Sequence changes in a minibinder against bacterial ureidoglycolate lyase

This site on bacterial ureidoglycolate lyase consists largely of loops and is crowded with lysine and arginine. Such side chains are flexible and well hydrated, so a binder must compensate for the water it displaces and the motion it restricts. All structures and outcomes here are computed rather than measured, with each mutation judged by its modelled effect on the interface.

Target sequence: MQKITQKSFRRYGRLIHYPAKKTKGTVRNLWRIVHTEKANVGWRIAYLVLRDKSIGRMECHPYSDETFEPVKGKALLFVSKTKDLNDVECFLLDQPVILFKGIWHGLMTLGTETEIKIMENSKVTCRYWPFGFRVRSLKDLDKKREGEC

Starting 94-residue binder: GISYISLNDEELKEFEKEVDQKELKKFAGMTFKEFEDYVEKEADEYDDEDLKQFYLYVSDFKDEFDDNDPEDKEFKKELVIKLLVIQMERRKRR

Predicted complex (target, then binder):
């Protein structure tokens, strides 16, 4: 399981934050645009109370981006650029991110539940990649890759 | 409108064929610092929101970028393609 950093997550998305290094030495409000949807489309805000402790598939949105903004609890975020289990990476979802279009993803809570705010286009295309088995932990995923990590 | 920061691998492959190959080579040969400085100047000179957003994105990586690391080199190539797409799209608006 990886920590989300600018470097570690850069292939999948972007952190929603103001860099700490640029907050020193001022008492003014600090502001930046982290992401813009340029298409003339609507948007929606969803709230997910995630109770799944396993995943059996991943999904992707080939034409739109999506935020995952944890509010309470701890979750695992599984991501991949491809439908290859060997490319799947697992992050601790402990800070707000935007996930880029076309990235396969799945969410699993570590505790009883994780509350996640989601912002996305009002219409999204969804594609699914079923594994054919359930993943309850990173250990389960490692076993299916036919290698030990 | 195109979201330049979130171009996926398929889009990057297509745009790599479309962008000026001499420019691609030129920017790929720069250090990250040189590339970042160029993007900053470009964003300032044209007062262009796409370039300004792109500069802020690029600047997020400056403290951890290693010009000799193959993974960082590949990521920089993606950033170069994204810059060239922004510039192509800006020229089309004229």
């Amino acid at each position: 399981m990886q920590k989300i950093t600018q470097k570690s997550f850069r292939r999948y998305g972007r952190l929603i934050h103001y860099p700490a290094k640029k907050t020193k030495g001022t008492v003014r409000n600090l502001w930046r645009i982290v992401h813009t949807e340029k298409a003339n489309v609507g948007w929606r805000i969803a709230y997910l109370v995630l109770r799944d402790k396993s995943i059996g598939r991943m999904e992707c949105h080939p034409y739109s981006d999506e935020t995952f903004e944890p509010v309470k609890g701890k979750a695992l975020l599984f991501v991949s650029k491809t439908k290859d289990l060997n490319d799947v990476e697992c992050f601790l979802l402990d800070q707000p991110v935007i996930l880029f279009k076309g990235i396969w993803h799945g969410l699993m809570t570590l505790g009883t539940e994780t509350e996640i705010k989601i912002m996305e286009n009002s219409k999204v295309t969804c594609r699914y990649w079923p594994f054919g088995f359930r993943v309850r932990s990173l250990k389960d995923l490692d076993k299916k890759r036919e290698g030990e990590c | 409108g195109i979201s330049y920061i979130s171009l996926n691998d398929e889009e990057l492959k297509e745009f790599e064929k479309e962008v000026d190959q001499k420019e691609l080579k030129k920017f790929a040969g720069m250090t990250f610092k040189e590339f970042e400085d160029y993007v900053e100047k470009e964003a300032d000179e044209y007062d262009d929101e796409d370039l300004k957003q792109f500069y802020l994105y690029v600047s997020d990586f400056k403290d951890e970028f290693d010009d000799n690391d193959p993974e960082d080199k590949e990521f920089k190539k993606e950033l170069v393609i994204k810059l060239l797409v922004i510039q192509m799209e800006r020229r089309k608006r004229r």

Each step mutates the parent, the best design so far. Residues belong to the binder unless marked as the target's.

Step 1 combines S3Q, E11D, E64G and F75V. Ser3 grazes the target, Glu11 forms a salt bridge with target Lys101, and Glu64 and Phe75 rest against target Lys7 and Arg10, respectively. The result is a large predicted loss. The shorter Asp11 loses the bridge, Gly64 offers only a backbone hydrogen bond, and the binder shifts, giving up packing against target Phe100 and Lys81. No single mutation can be blamed.

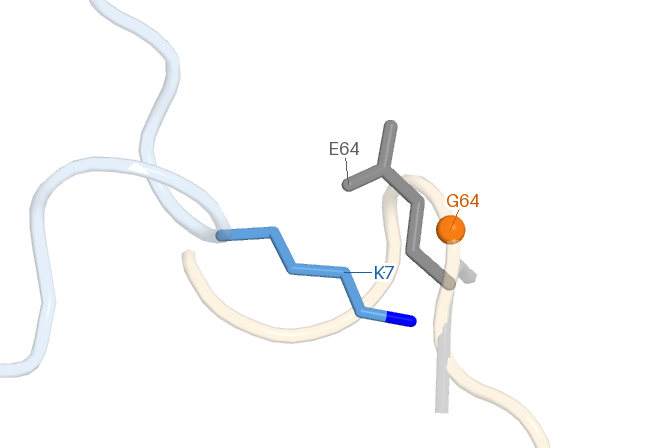
E64G beside target Lys7, with the old side chain in gray, the new residue in orange and the target's residues in blue. Only one of the repeated predictions is pictured each time, with dashes for its possible hydrogen bonds; the text follows the consensus of the predictions, so the two can differ.

Step 2 makes Y57V in helix 4, where the tyrosine lies against target Arg14. A predicted loss follows. Valine still reaches that arginine, but a small branched group probably substitutes poorly for a ring that can stack with the flat, charged guanidinium.

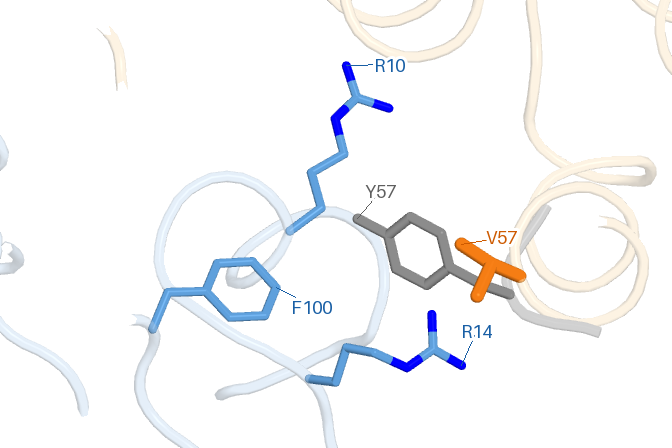
Y57V with target Arg10, Arg14 and Phe100.

Step 3 introduces I2Y, D9Y, S59Q and D60K. Ile2 and Ser59 are peripheral, whereas Asp9 pairs with target Lys81 and Asp60 with target Arg14 and Arg32. The predicted loss is large. The variant cannot be placed reliably, so its contacts are unknown. Removing two acids and setting a lysine among arginines plausibly turns attraction into repulsion, although the mutations are not separated.

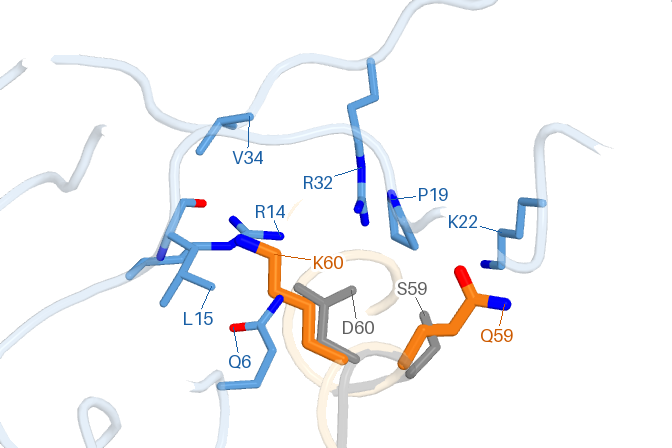
D60K and S59Q laid onto the parent's pose, near target Gln6, Arg14, Lys22 and Arg32.

Step 4 places N8D in the N-terminal loop, where Asn8 has no lasting target contact. This brings a predicted gain, and the variant becomes the parent. Asp8 only brushes target Lys101, so direct contacts explain little; general attraction to the basic surface may contribute.

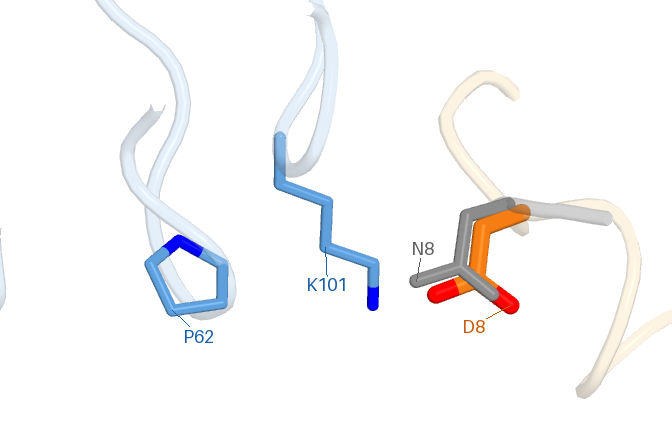
N8D with target Pro62 and Lys101.

Step 5 joins D8E, D50W, S59D and E74W. Of the original residues, only Asp50 in helix 4 is firmly engaged, through a salt bridge to target Lys38. The set gives a predicted loss. Trp50 lies against target Thr36 and Lys38, Asp59 pairs with target Lys22, and Glu8 and Trp74 find no stable partner. The new contacts may not repay the lost bridge.

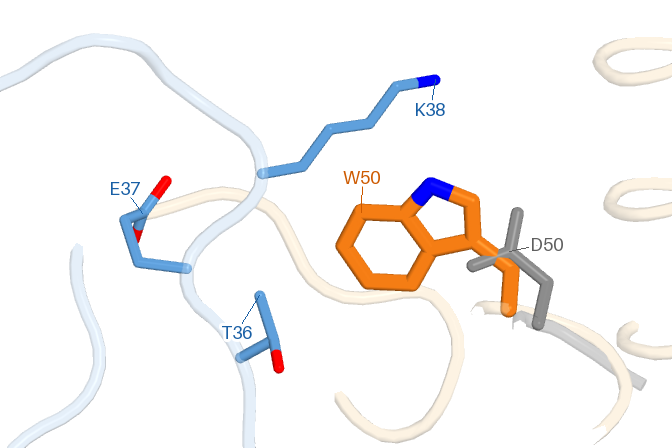
D50W with target Thr36, Glu37 and Lys38.

Step 6 tests S3N, at a loop serine that skims target His35, Thr36 and Asp65. A predicted gain makes this the new parent. Asn3 nestles against target Glu37 and Lys38, hydrogen bonding to the former and to the backbone of the latter. Its amide apparently reaches partners that the short hydroxyl cannot.

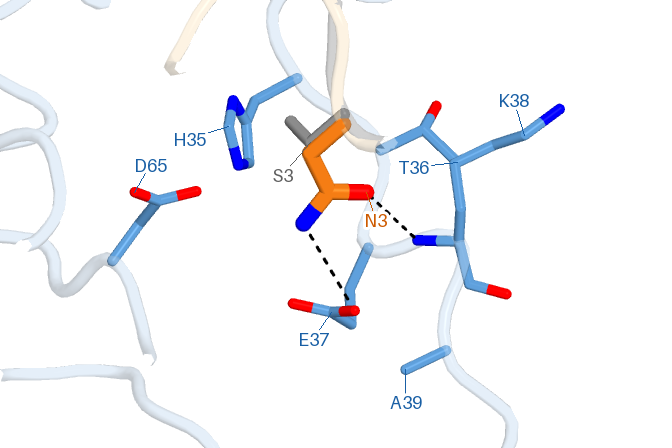
S3N with target His35 through Ala39 and target Asp65.

Step 7 makes D8T, where Asp8 now leans on target Lys101. Predicted binding is essentially unchanged, and the parent stays. Threonine keeps the contact, suggesting that a charge is dispensable here in this background.

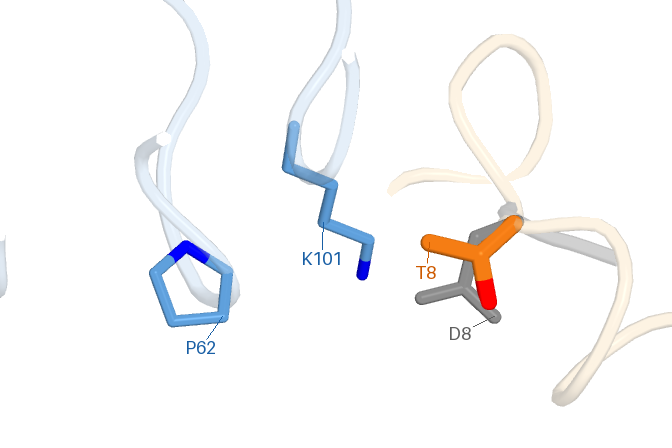
D8T with target Pro62 and Lys101.

Step 8 applies E71D in helix 5, where Glu71 has a backbone hydrogen bond to target Arg11. There is neither a predicted gain nor a loss, so the parent is retained. Asp71 adds salt bridges to target Arg10 and Arg11, whose benefit may be offset by the cost of shedding water.

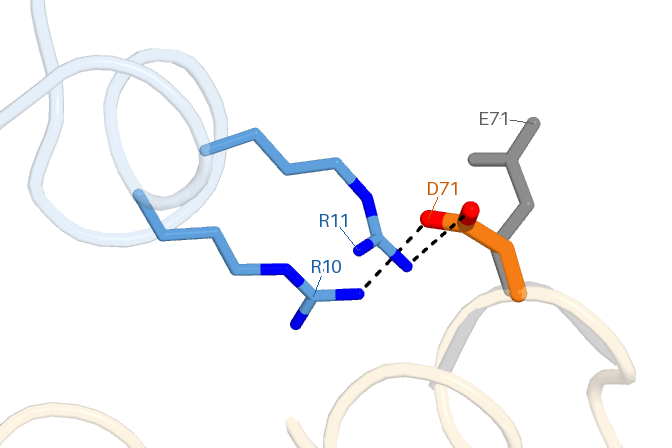
E71D with target Arg10 and Arg11.

Step 9 makes R91A farther along helix 5, at a residue with no persistent target contact. The prediction holds level and the parent stands. Alanine is equally uninvolved, as expected outside the interface.

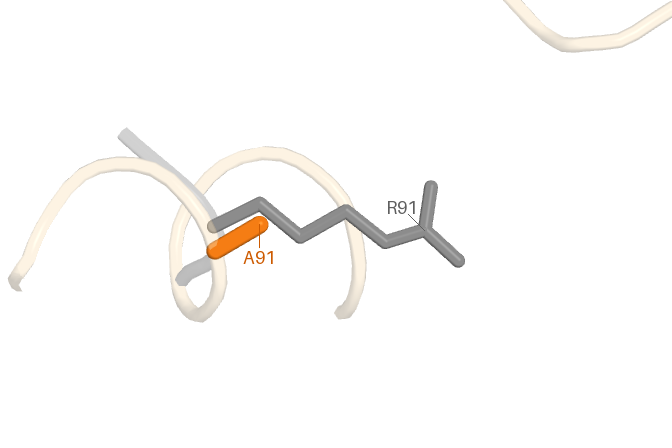
R91A, with no target residue near enough to draw.

Step 10 combines S6N, L56Y, D60T and E64G. Ser6 touches target Asp65 and Phe100, Leu56 target Arg32, and Glu64 target Lys7, while Asp60 bridges target Arg14, Lys22 and Arg32. Together the mutations produce a predicted loss. Asn6 and Tyr56 broaden their packing, but Gly64 keeps only its backbone bond, and Thr60 retains a hydrogen bond to target Gln6 without any salt bridges. The missing carboxylate is a likely, though not isolated, cause.

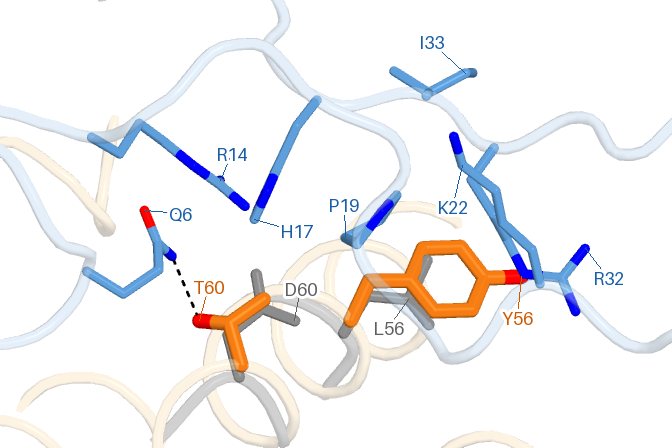
D60T and L56Y near target Gln6, Arg14, Pro19, Lys22 and Arg32.

Step 11 combines D8T, L56E, E71D and E74D. Asp8 rests on target Lys101 and Leu56 on target Arg32, while Glu71 has its backbone bond to target Arg11, which Glu74 just grazes. The outcome is a predicted gain, and all four mutations pass into the parent. In helix 4, Glu56 forms salt bridges with target Lys22 and Arg32 and a backbone hydrogen bond to that lysine. Asp71 again bridges target Arg10 and Arg11, and Asp74 remains marginal. Since D8T and E71D are neutral alone, charge pairing by Glu56 is a reasonable explanation, but a joint effect remains possible.

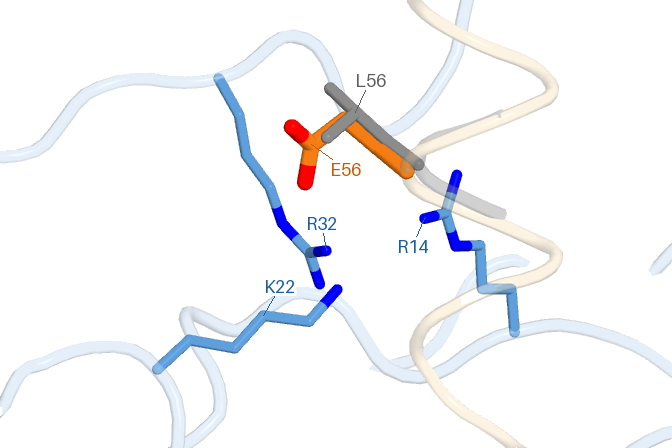
L56E with target Arg14, Lys22 and Arg32.

Step 12 tries E64D in the loop after helix 4, where Glu64 lies along target Lys7 and makes a backbone hydrogen bond to it. No appreciable change is predicted, and Glu64 stays. Aspartate keeps the bond without the packing, which therefore seems to matter little.

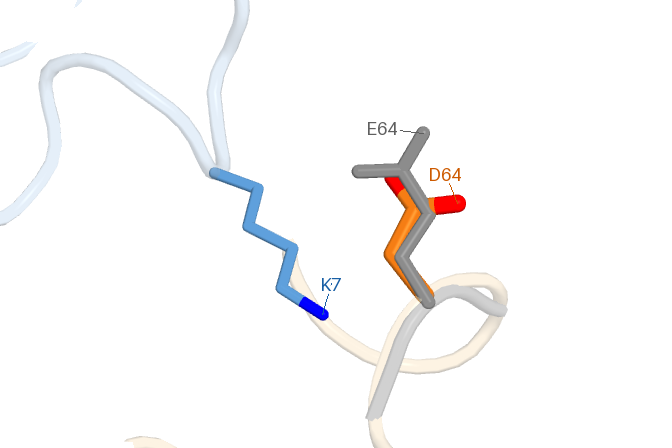
E64D with target Lys7.

Step 13 introduces E11W, F61W, D63E and F75W. Glu11 and Asp63 pair with target Lys101 and Lys21, respectively, and both phenylalanines contact target Arg10. A large predicted loss results. Trp11 trades its salt bridge for packing and a hydrogen bond to the backbone of target Pro62, while the other three keep their partners. Elsewhere, Asn3 loses its hydrogen bonds to target Glu37 and Lys38. The lost bridge, added bulk and altered loop contacts could each contribute.

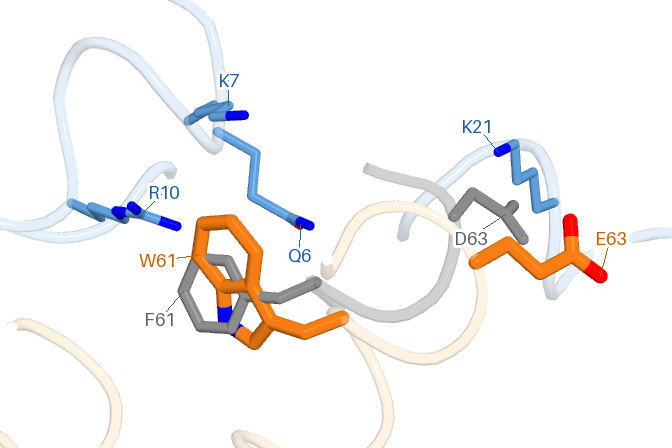
F61W and D63E with target Gln6, Lys7, Arg10 and Lys21.

Step 14 makes F65W at a loop position in glancing contact with target Arg10. The predicted effect is neutral, leaving the parent in place. Tryptophan is just as peripheral, so its larger ring probably finds little to use.

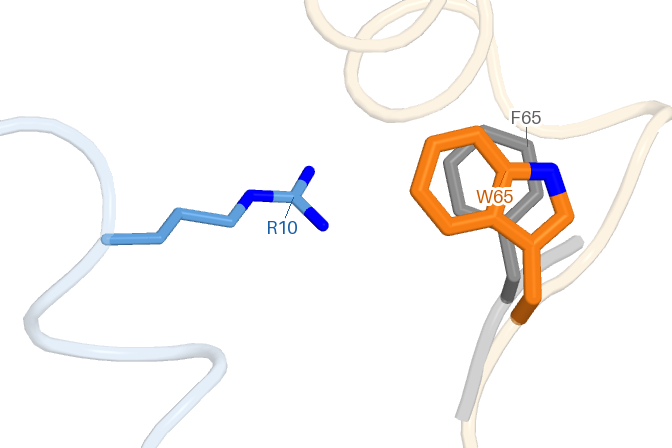
F65W with target Arg10.

Step 15 tests Y4L in the N-terminal loop, where Tyr4 lightly touches target Lys38. The mutation incurs a predicted loss. Leu4 holds no contact, and neighbouring Asn3 exchanges its hydrogen bonds to target Glu37 and Lys38 for others to target His35, Thr36 and Asp65. Tyrosine may therefore act indirectly, by positioning the loop.

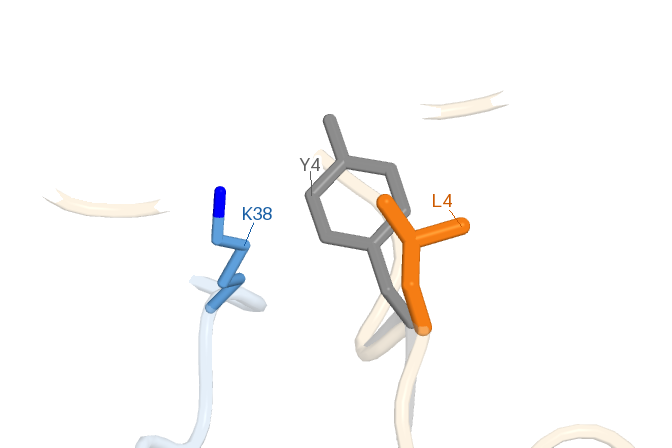
Y4L with target Lys38.

The best design comes from step 11. It carries S3N, N8T, L56E, E71D and E74D relative to the start, with a large overall predicted gain and a confidently modelled interface.

Final sequence: GINYISLTDEELKEFEKEVDQKELKKFAGMTFKEFEDYVEKEADEYDDEDLKQFYEYVSDFKDEFDDNDPDDKDFKKELVIKLLVIQMERRKRR

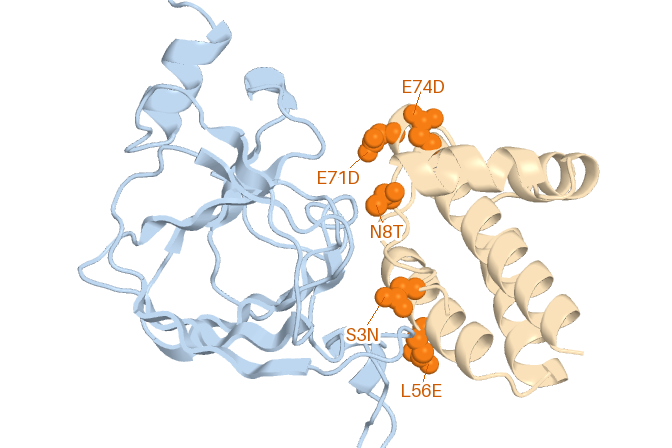
The final complex, with the target pale blue, the binder pale orange and side chains that differ from the start as orange spheres.

The predictions favor carboxylates placed against the target's basic residues. Glu56 and Asp60 serve the cluster of target Arg14, Lys22 and Arg32, while Asp9, Glu11, Asp50 and Asp63 pair with surrounding target lysines. Asp71, Asp72 and Glu78 meet the patch of target Lys7, Arg10 and Arg11, although extra salt bridges there do not guarantee a gain. Aromatic Tyr57, Phe61 and Phe75 lie against target arginines. In the N-terminal loop, the favored arrangement has asparagine at position 3 bonding to target Glu37 and Lys38, tyrosine beside it, and Ile5 and Ser6 on target Phe100. The predictions disfavor replacing Tyr4 or Tyr57 with smaller aliphatic residues and, on the weaker evidence of combined mutations, removing the acids at positions 9, 11, 50 and 60, even in exchange for more packing.